A binder for this site on the DUF7673 domain-containing protein from Burkholderiales faces a mixed surface. Small nonpolar patches on helices and loops lie among glutamines and charged side chains, so covering the former means accommodating the latter. The binder here is a nanobody (VHH). All structures and binding effects below are computed predictions, with none measured in a laboratory.

Target sequence: MLDRPDHRAGLPTPSDEAPMSPDAIEAALTEFDTRSRQATQAGAQAFARLLKLAEERDSGQIPRIARFLAATYNGRAFKFDLFELRAVDIAISDDILCCLDALRWGRADLHTLIPDGDARVRAVIESWGLRWPDGS

Starting nanobody: QVQLVESGGGLVQAGGSLRLSCAASRSDVLILQIGWYRQAPGKQRELVADILGDTFTTYADSVKGRFTIARDNAKNTAYLQMNSLKPEDTAVYYCNANVLVGDFEELWGQGTQVTVSS

The predicted pose of the binder on its target:
Amino acid sequence: MLDRPDHRAGLPTPSDEAPMSPDAIEAALTEFDTRSRQATQAGAQAFARLLKLAEERDSGQIPRIARFLAATYNGRAFKFDLFELRAVDIAISDDILCCLDALRWGRADLHTLIPDGDARVRAVIESWGLRWPDGS
Amino acid sequence: QVQLVESGGGLVQAGGSLRLSCAASRSDVLILQIGWYRQAPGKQRELVADILGDTFTTYADSVKGRFTIARDNAKNTAYLQMNSLKPEDTAVYYCNANVLVGDFEELWGQGTQVTVSS
Repeated sequence: MLDRPDHRAGLPTPSDEAPMSPDAIEAALTEFDTRSRQATQAGAQAFARLLKLAEERDSGQIPRIARFLAATYNGRAFKFDLFELRAVDIAISDDILCCLDALRWGRADLHTLIPDGDARVRAVIESWGLRWPDGS
Repeated sequence: QVQLVESGGGLVQAGGSLRLSCAASRSDVLILQIGWYRQAPGKQRELVADILGDTFTTYADSVKGRFTIARDNAKNTAYLQMNSLKPEDTAVYYCNANVLVGDFEELWGQGTQVTVSS
């Protein structure tokens, strides 16, 4: 009956799989690098737009942007409620998604992609009254 | 209006060094990304180096270890230090930047000739 797939259903033995060719490996690494750099650049532009809004505007949406920026700066200290994506203009939610695409690749923290971004994000956190956990 | 002002090109012997500069004409705009492309006669324009934000750099493989990009945010200026120059580096070098003015705009410098003699 069996060589059952058995205990190994979906898992081929090492000798059954041909390794990727050196050319295929190089092409995959190149695609990964290209995608991650493009996403990082687009996310940096989106982050810069959101940061500018949080620094310069005072509409009902801006606290939601400020909470997002804080969460990207220190996700342990600040949380972002995903349902806030429904409570902002499409252009803002598009920019948040761009930032998330950059963030998941992990090439850099978003605030480091903005000239003087560490100080600017910390100023937004302070100006919108966002509190570090434990009041520190 | 923001313009990119370039300087620093010229003629140099192989093995020599040059430093290119690119400055924004206004200090009150955000330059998110700035760098250089180059174009040799009969060839396509190619990325040489750029810097996104303060520290996120990208280099063409052909220049890694020889060229270094840096920026001075107080002067809205980027620098490309080009060491160990080769005849193959001969090209027109174009400063390129993404700047935030309302929305993002891509700017190009006028180009700076770099010639490396053998």

Numbering is sequential along each chain rather than by an antibody scheme. Residues belong to the nanobody unless marked as the target's.

## Step 1: F56->L

F56 in CDR2 rests against target T40, R107 and L113. Replacing it with leucine leaves predicted binding about the same, so the starting sequence remains the working design. Leucine keeps only target L113, and the salt bridge from D103 to target R49 also disappears. The aromatic ring seems dispensable here.

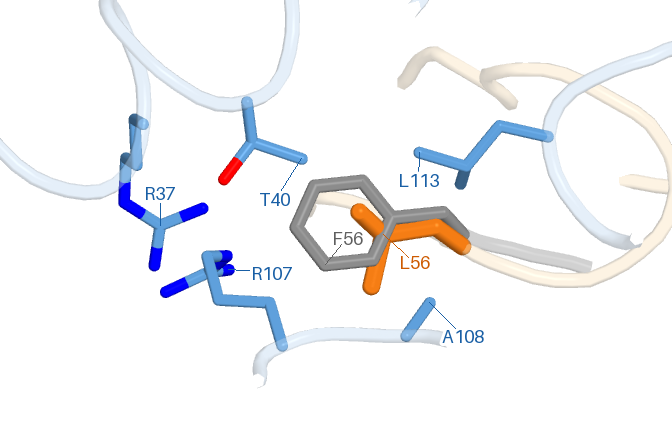
F56->L near target R37, T40, R107, A108 and L113, with the old side chain gray, the new one orange and target residues blue. Dashes in these pictures mark polar contacts in a single prediction; the text counts only contacts that most of the models share.

## Step 2: F104->L

The same replacement is made in CDR3, where F104 lies against target Q45 and A48. It is computed to be unfavorable and is dropped. Leucine reaches only target Q45, while L32 loses target A44, T58 stops packing against target R37, and the D103 salt bridge breaks. The larger ring probably helps seat the nanobody along this helix.

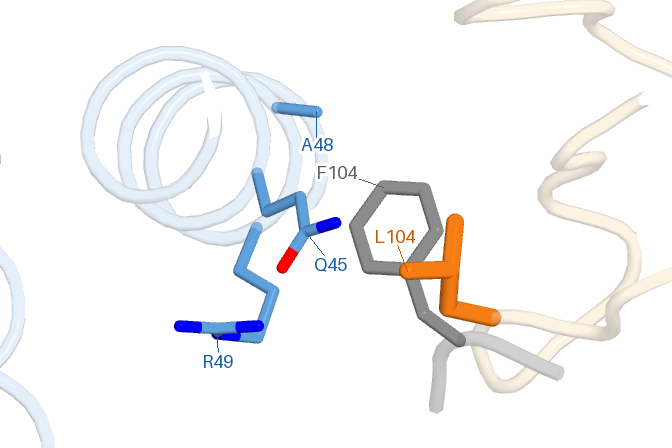
F104->L beside target Q45, A48 and R49.

## Step 3: I31->Y, L32->H and F104->E

In CDR1, I31 grazes target P115 and L32 sits among target A44, Q45 and I114, while F104 covers target Q45 and A48. With tyrosine, histidine and glutamate in their places, the nanobody is far less likely to bind, by the model, and the set is discarded. No reliable pose emerges. Putting polar groups on nonpolar patches is a plausible cause, but no single replacement can be blamed.

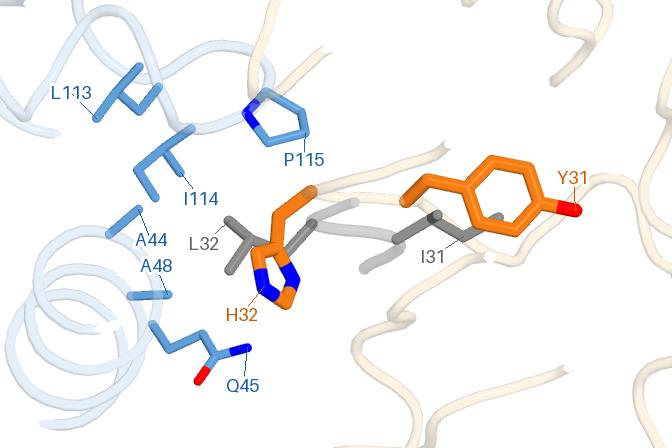
L32->H and I31->Y with target A44, Q45, A48, L113, I114 and P115.

## Step 4: D103->T

D103 in CDR3 forms a salt bridge with target R49. Threonine is computed to be roughly neutral, and the aspartate stays. T103 makes no lasting target contact, which suggests the bridge adds little, as is common for charge pairs exposed to water.

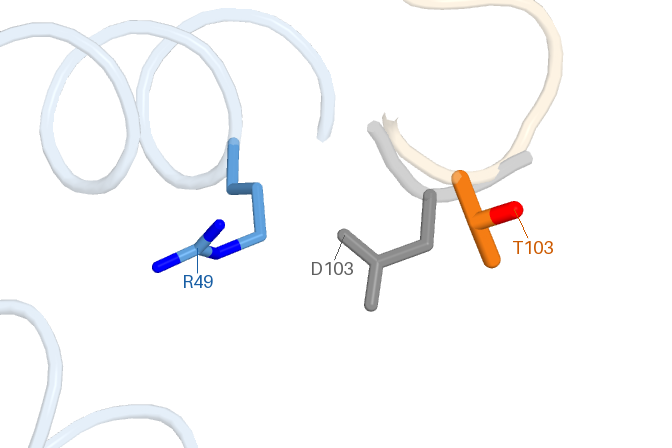
D103->T next to target R49.

## Step 5: N98->Q

N98 in CDR3 only brushes target Q41 and Q45. Glutamine, the same amide on a chain one carbon longer, is predicted to stabilize the complex and enters the working design. It touches the same two residues just as lightly, so the contacts do not explain the gain.

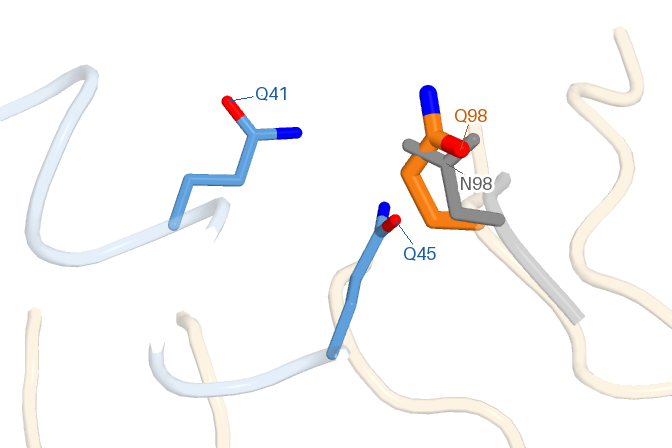
N98->Q near target Q41 and Q45.

## Step 6: L30->T

L30 in CDR1 leans on target P115. The smaller, more polar threonine makes no appreciable difference to predicted binding and is not adopted. It still meets the proline, so that contact apparently does not need a whole leucine.

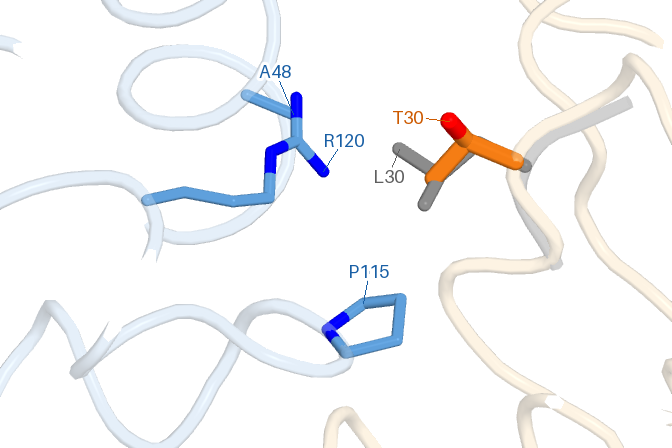
L30->T with target A48, P115 and R120.

## Step 7: F104->A

Alanine removes the ring that F104 lays across target Q45 and A48. This variant is expected to be a much weaker binder, so phenylalanine stays. A104 scarcely reaches target Q45, and L32 loses target A44 and I114. The predicted penalty grows from leucine to alanine, suggesting that bulk here also supports the packing of CDR1.

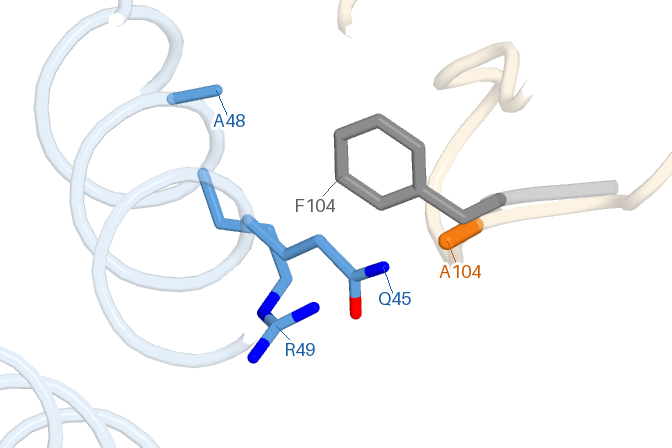
F104->A beside target Q45, A48 and R49.

## Step 8: I31->V

I31 in CDR1 has only a glancing contact with target P115. Shortening it by one carbon to valine is computed to be favorable, and V31 joins Q98 in the working design. The contact remains marginal. A better fit within the loop is possible, but the interface offers no explanation.

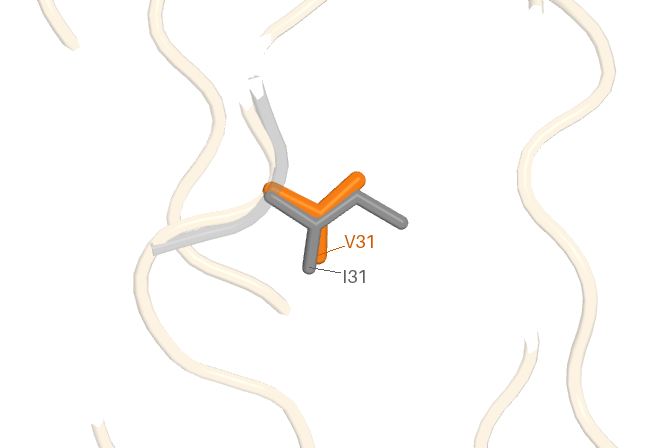
I31->V, with no target residue close enough to be drawn.

## Step 9: V101->L

V101 in CDR3 has no persistent contact with the target. With leucine, the nanobody is about as likely to bind, by the model, and valine is retained. L101 finds no partner either. The bridge from D103 to target R49, absent from the working design at this point, returns without evident benefit, in line with step 4.

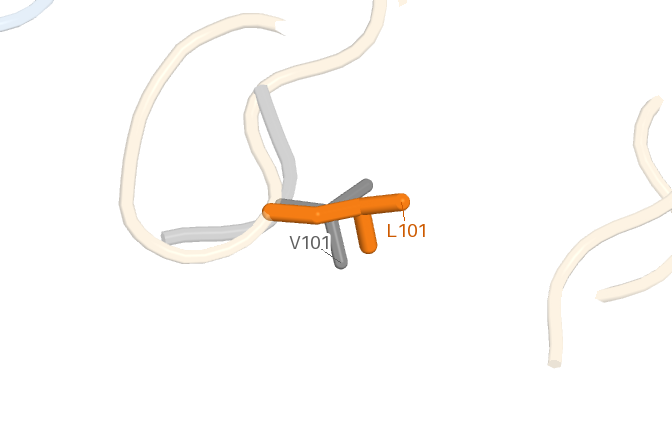
V101->L, with no target residue near enough to show.

## Step 10: F56->L

Leucine again replaces F56, which still contacts target T40, R107 and L113, now in a design carrying V31 and Q98. The predicted stability of the complex is essentially unchanged, and the working design stays as it is. Once more only target L113 is retained, so it may be the contact that counts at this position.

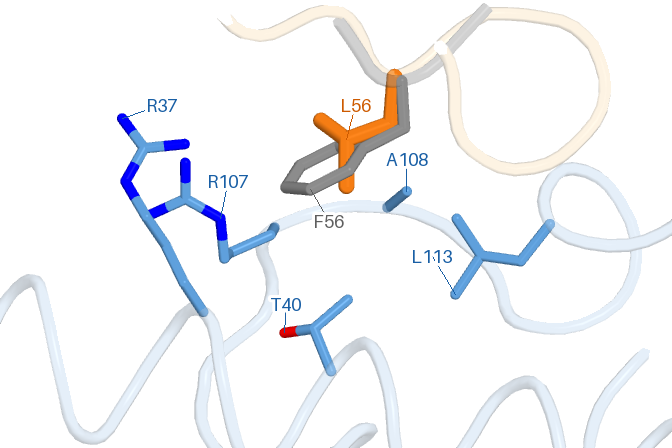
F56->L among target R37, T40, R107, A108 and L113.

## Step 11: L32->I, D54->N and T57->I

L32 touches target A44, Q45 and I114. In CDR2, T57 skims target R37, while D54 shares a backbone hydrogen bond with target T112, rests on target P115 and bonds to the backbone of target D116, despite their like charges. Together the three replacements are predicted to destabilize the complex, and none is kept.

I32 loses target Q45, and I57 has no stable contact. N54 keeps the bond to target T112 but trades target P115 and D116 for a bond to the backbone of target I114. Elsewhere, Q33 loses its hydrogen bond to target Q41, and framework R71 leaves target P115. Any of these losses could contribute.

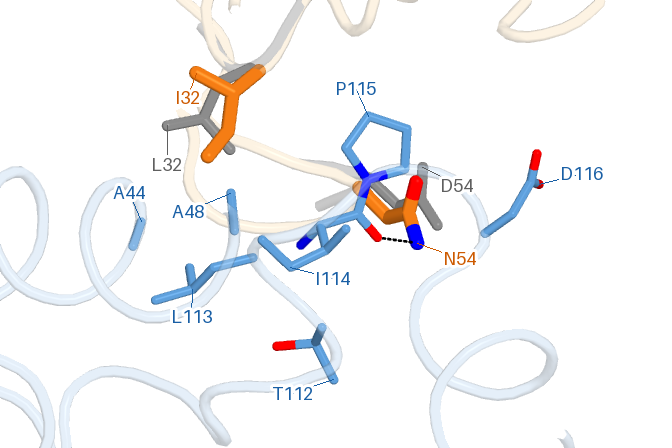
L32->I and D54->N with target A44, A48, T112, L113, I114, P115 and D116.

## Step 12: G53->I, T58->V and F104->L

In CDR2, G53 lies lightly along target T112 through P115, and T58 packs against and hydrogen bonds to target R37. F104 covers target Q45 and A48. The combined replacement is computed to be highly unfavorable and is dropped, with no dependable pose to inspect. F104->L already carries a predicted cost alone. Isoleucine may also crowd the space beside the target, and valine lacks threonine's hydroxyl, but these effects cannot be separated.

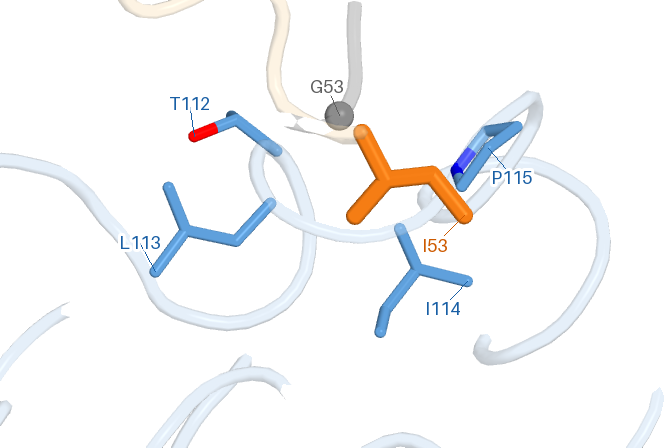
G53->I, laid onto the earlier design's pose, beside target T112, L113, I114 and P115.

## Step 13: L30->T, T55->V and F56->L

L30 rests on target P115, T55 in CDR2 just reaches target T112, and F56 contacts target T40, R107 and L113. The variant with all three replacements is expected to be a stronger binder and becomes the working design.

T30 keeps the proline contact and adds a hydrogen bond to target R120. V55 packs against target T112, and L56 against target A108 and L113. Since L30->T and F56->L are each neutral alone in the predictions, it is tempting to credit V55, which swaps a hydroxyl for a methyl. However, it is never tested alone, and the three may cooperate.

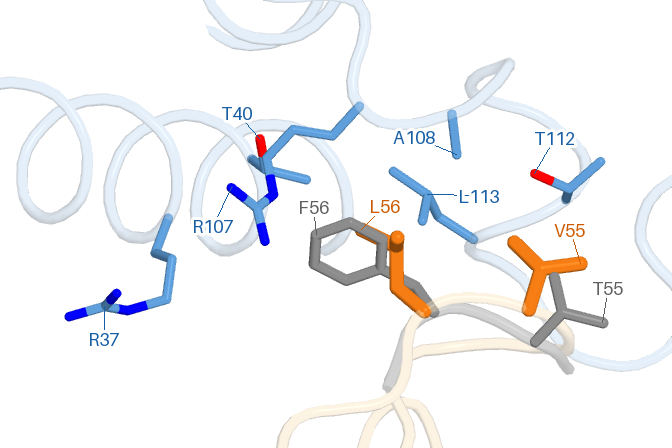
F56->L and T55->V with target R37, T40, R107, A108, T112 and L113.

## Step 14: D54->G

Glycine strips the side chain from D54, which holds target T112, P115 and the D116 backbone while sitting near that aspartate's negative charge. This is predicted to destabilize the complex greatly, so D54 stays. G54 keeps no steady contact, and in the framework R71 loses target P115 while N73 loses its hydrogen bond and packing with target D116. Any relief from repulsion seems outweighed by the loss of an anchor.

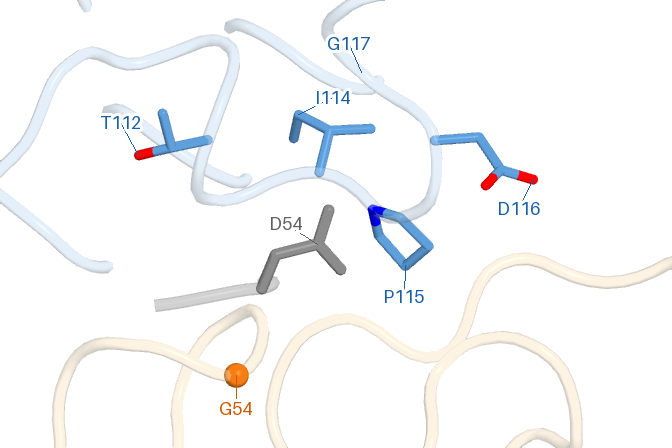
D54->G near target T112, I114, P115, D116 and G117.

## Step 15: D54->N

Asparagine offers nearly the shape of D54, without its charge, to the same target residues T112, P115 and D116. By the model, this variant is far less likely to bind, and it is not kept. N54 only grazes target T112 and P115, and the same R71 and N73 contacts vanish. Every replacement at position 54 loses the bond to the target D116 backbone, so the likely requirement is a carboxylate, which accepts hydrogen bonds more strongly than an amide.

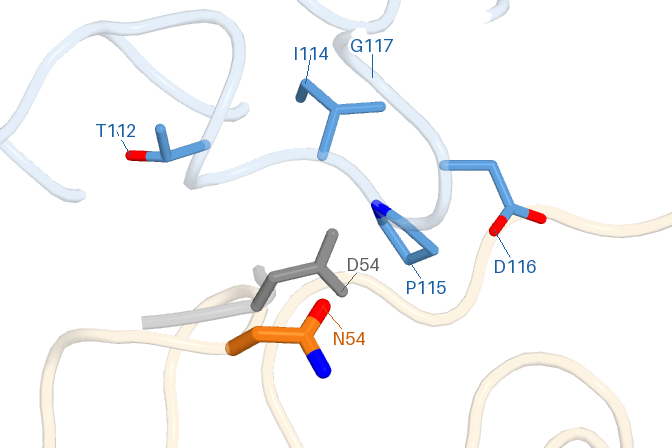
D54->N near target T112, I114, P115, D116 and G117.

## What this target wants

The best design overall comes from step 13 and carries L30->T, I31->V, T55->V, F56->L and N98->Q. It is expected to be a much stronger binder than the start, and its interface is predicted with confidence.

Final nanobody: QVQLVESGGGLVQAGGSLRLSCAASRSDVTVLQIGWYRQAPGKQRELVADILGDVLTTYADSVKGRFTIARDNAKNTAYLQMNSLKPEDTAVYYCNAQVLVGDFEELWGQGTQVTVSS

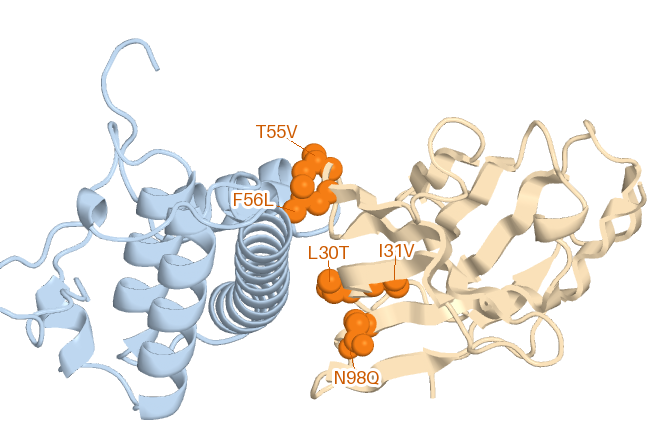
The whole final complex, with the target pale blue, the nanobody pale orange and the side chains that differ from the start as orange spheres.

The predictions favor nonpolar cover along the target helix, with a large ring at position 104 over target Q45 and A48. In the final model, L32 and L52 span from target A44 to target I114 and L113 respectively, L100 lies against target A48, R49 and K52, and Q33 hydrogen bonds to target Q41.

At the target loop around P115 and D116, they favor aspartate at position 54 despite the nearby like charge, accompanied by framework R71 and N73. Threonine at 30 with aliphatic side chains at 55 and 56 is favored as a set, and V31 and Q98 are favored for reasons the contacts do not reveal.

The predictions argue against shrinking F104, against removing the carboxylate at 54 and, less certainly, against a polar residue at 32 or bulk at 53. They give little reward for a salt bridge to target R49.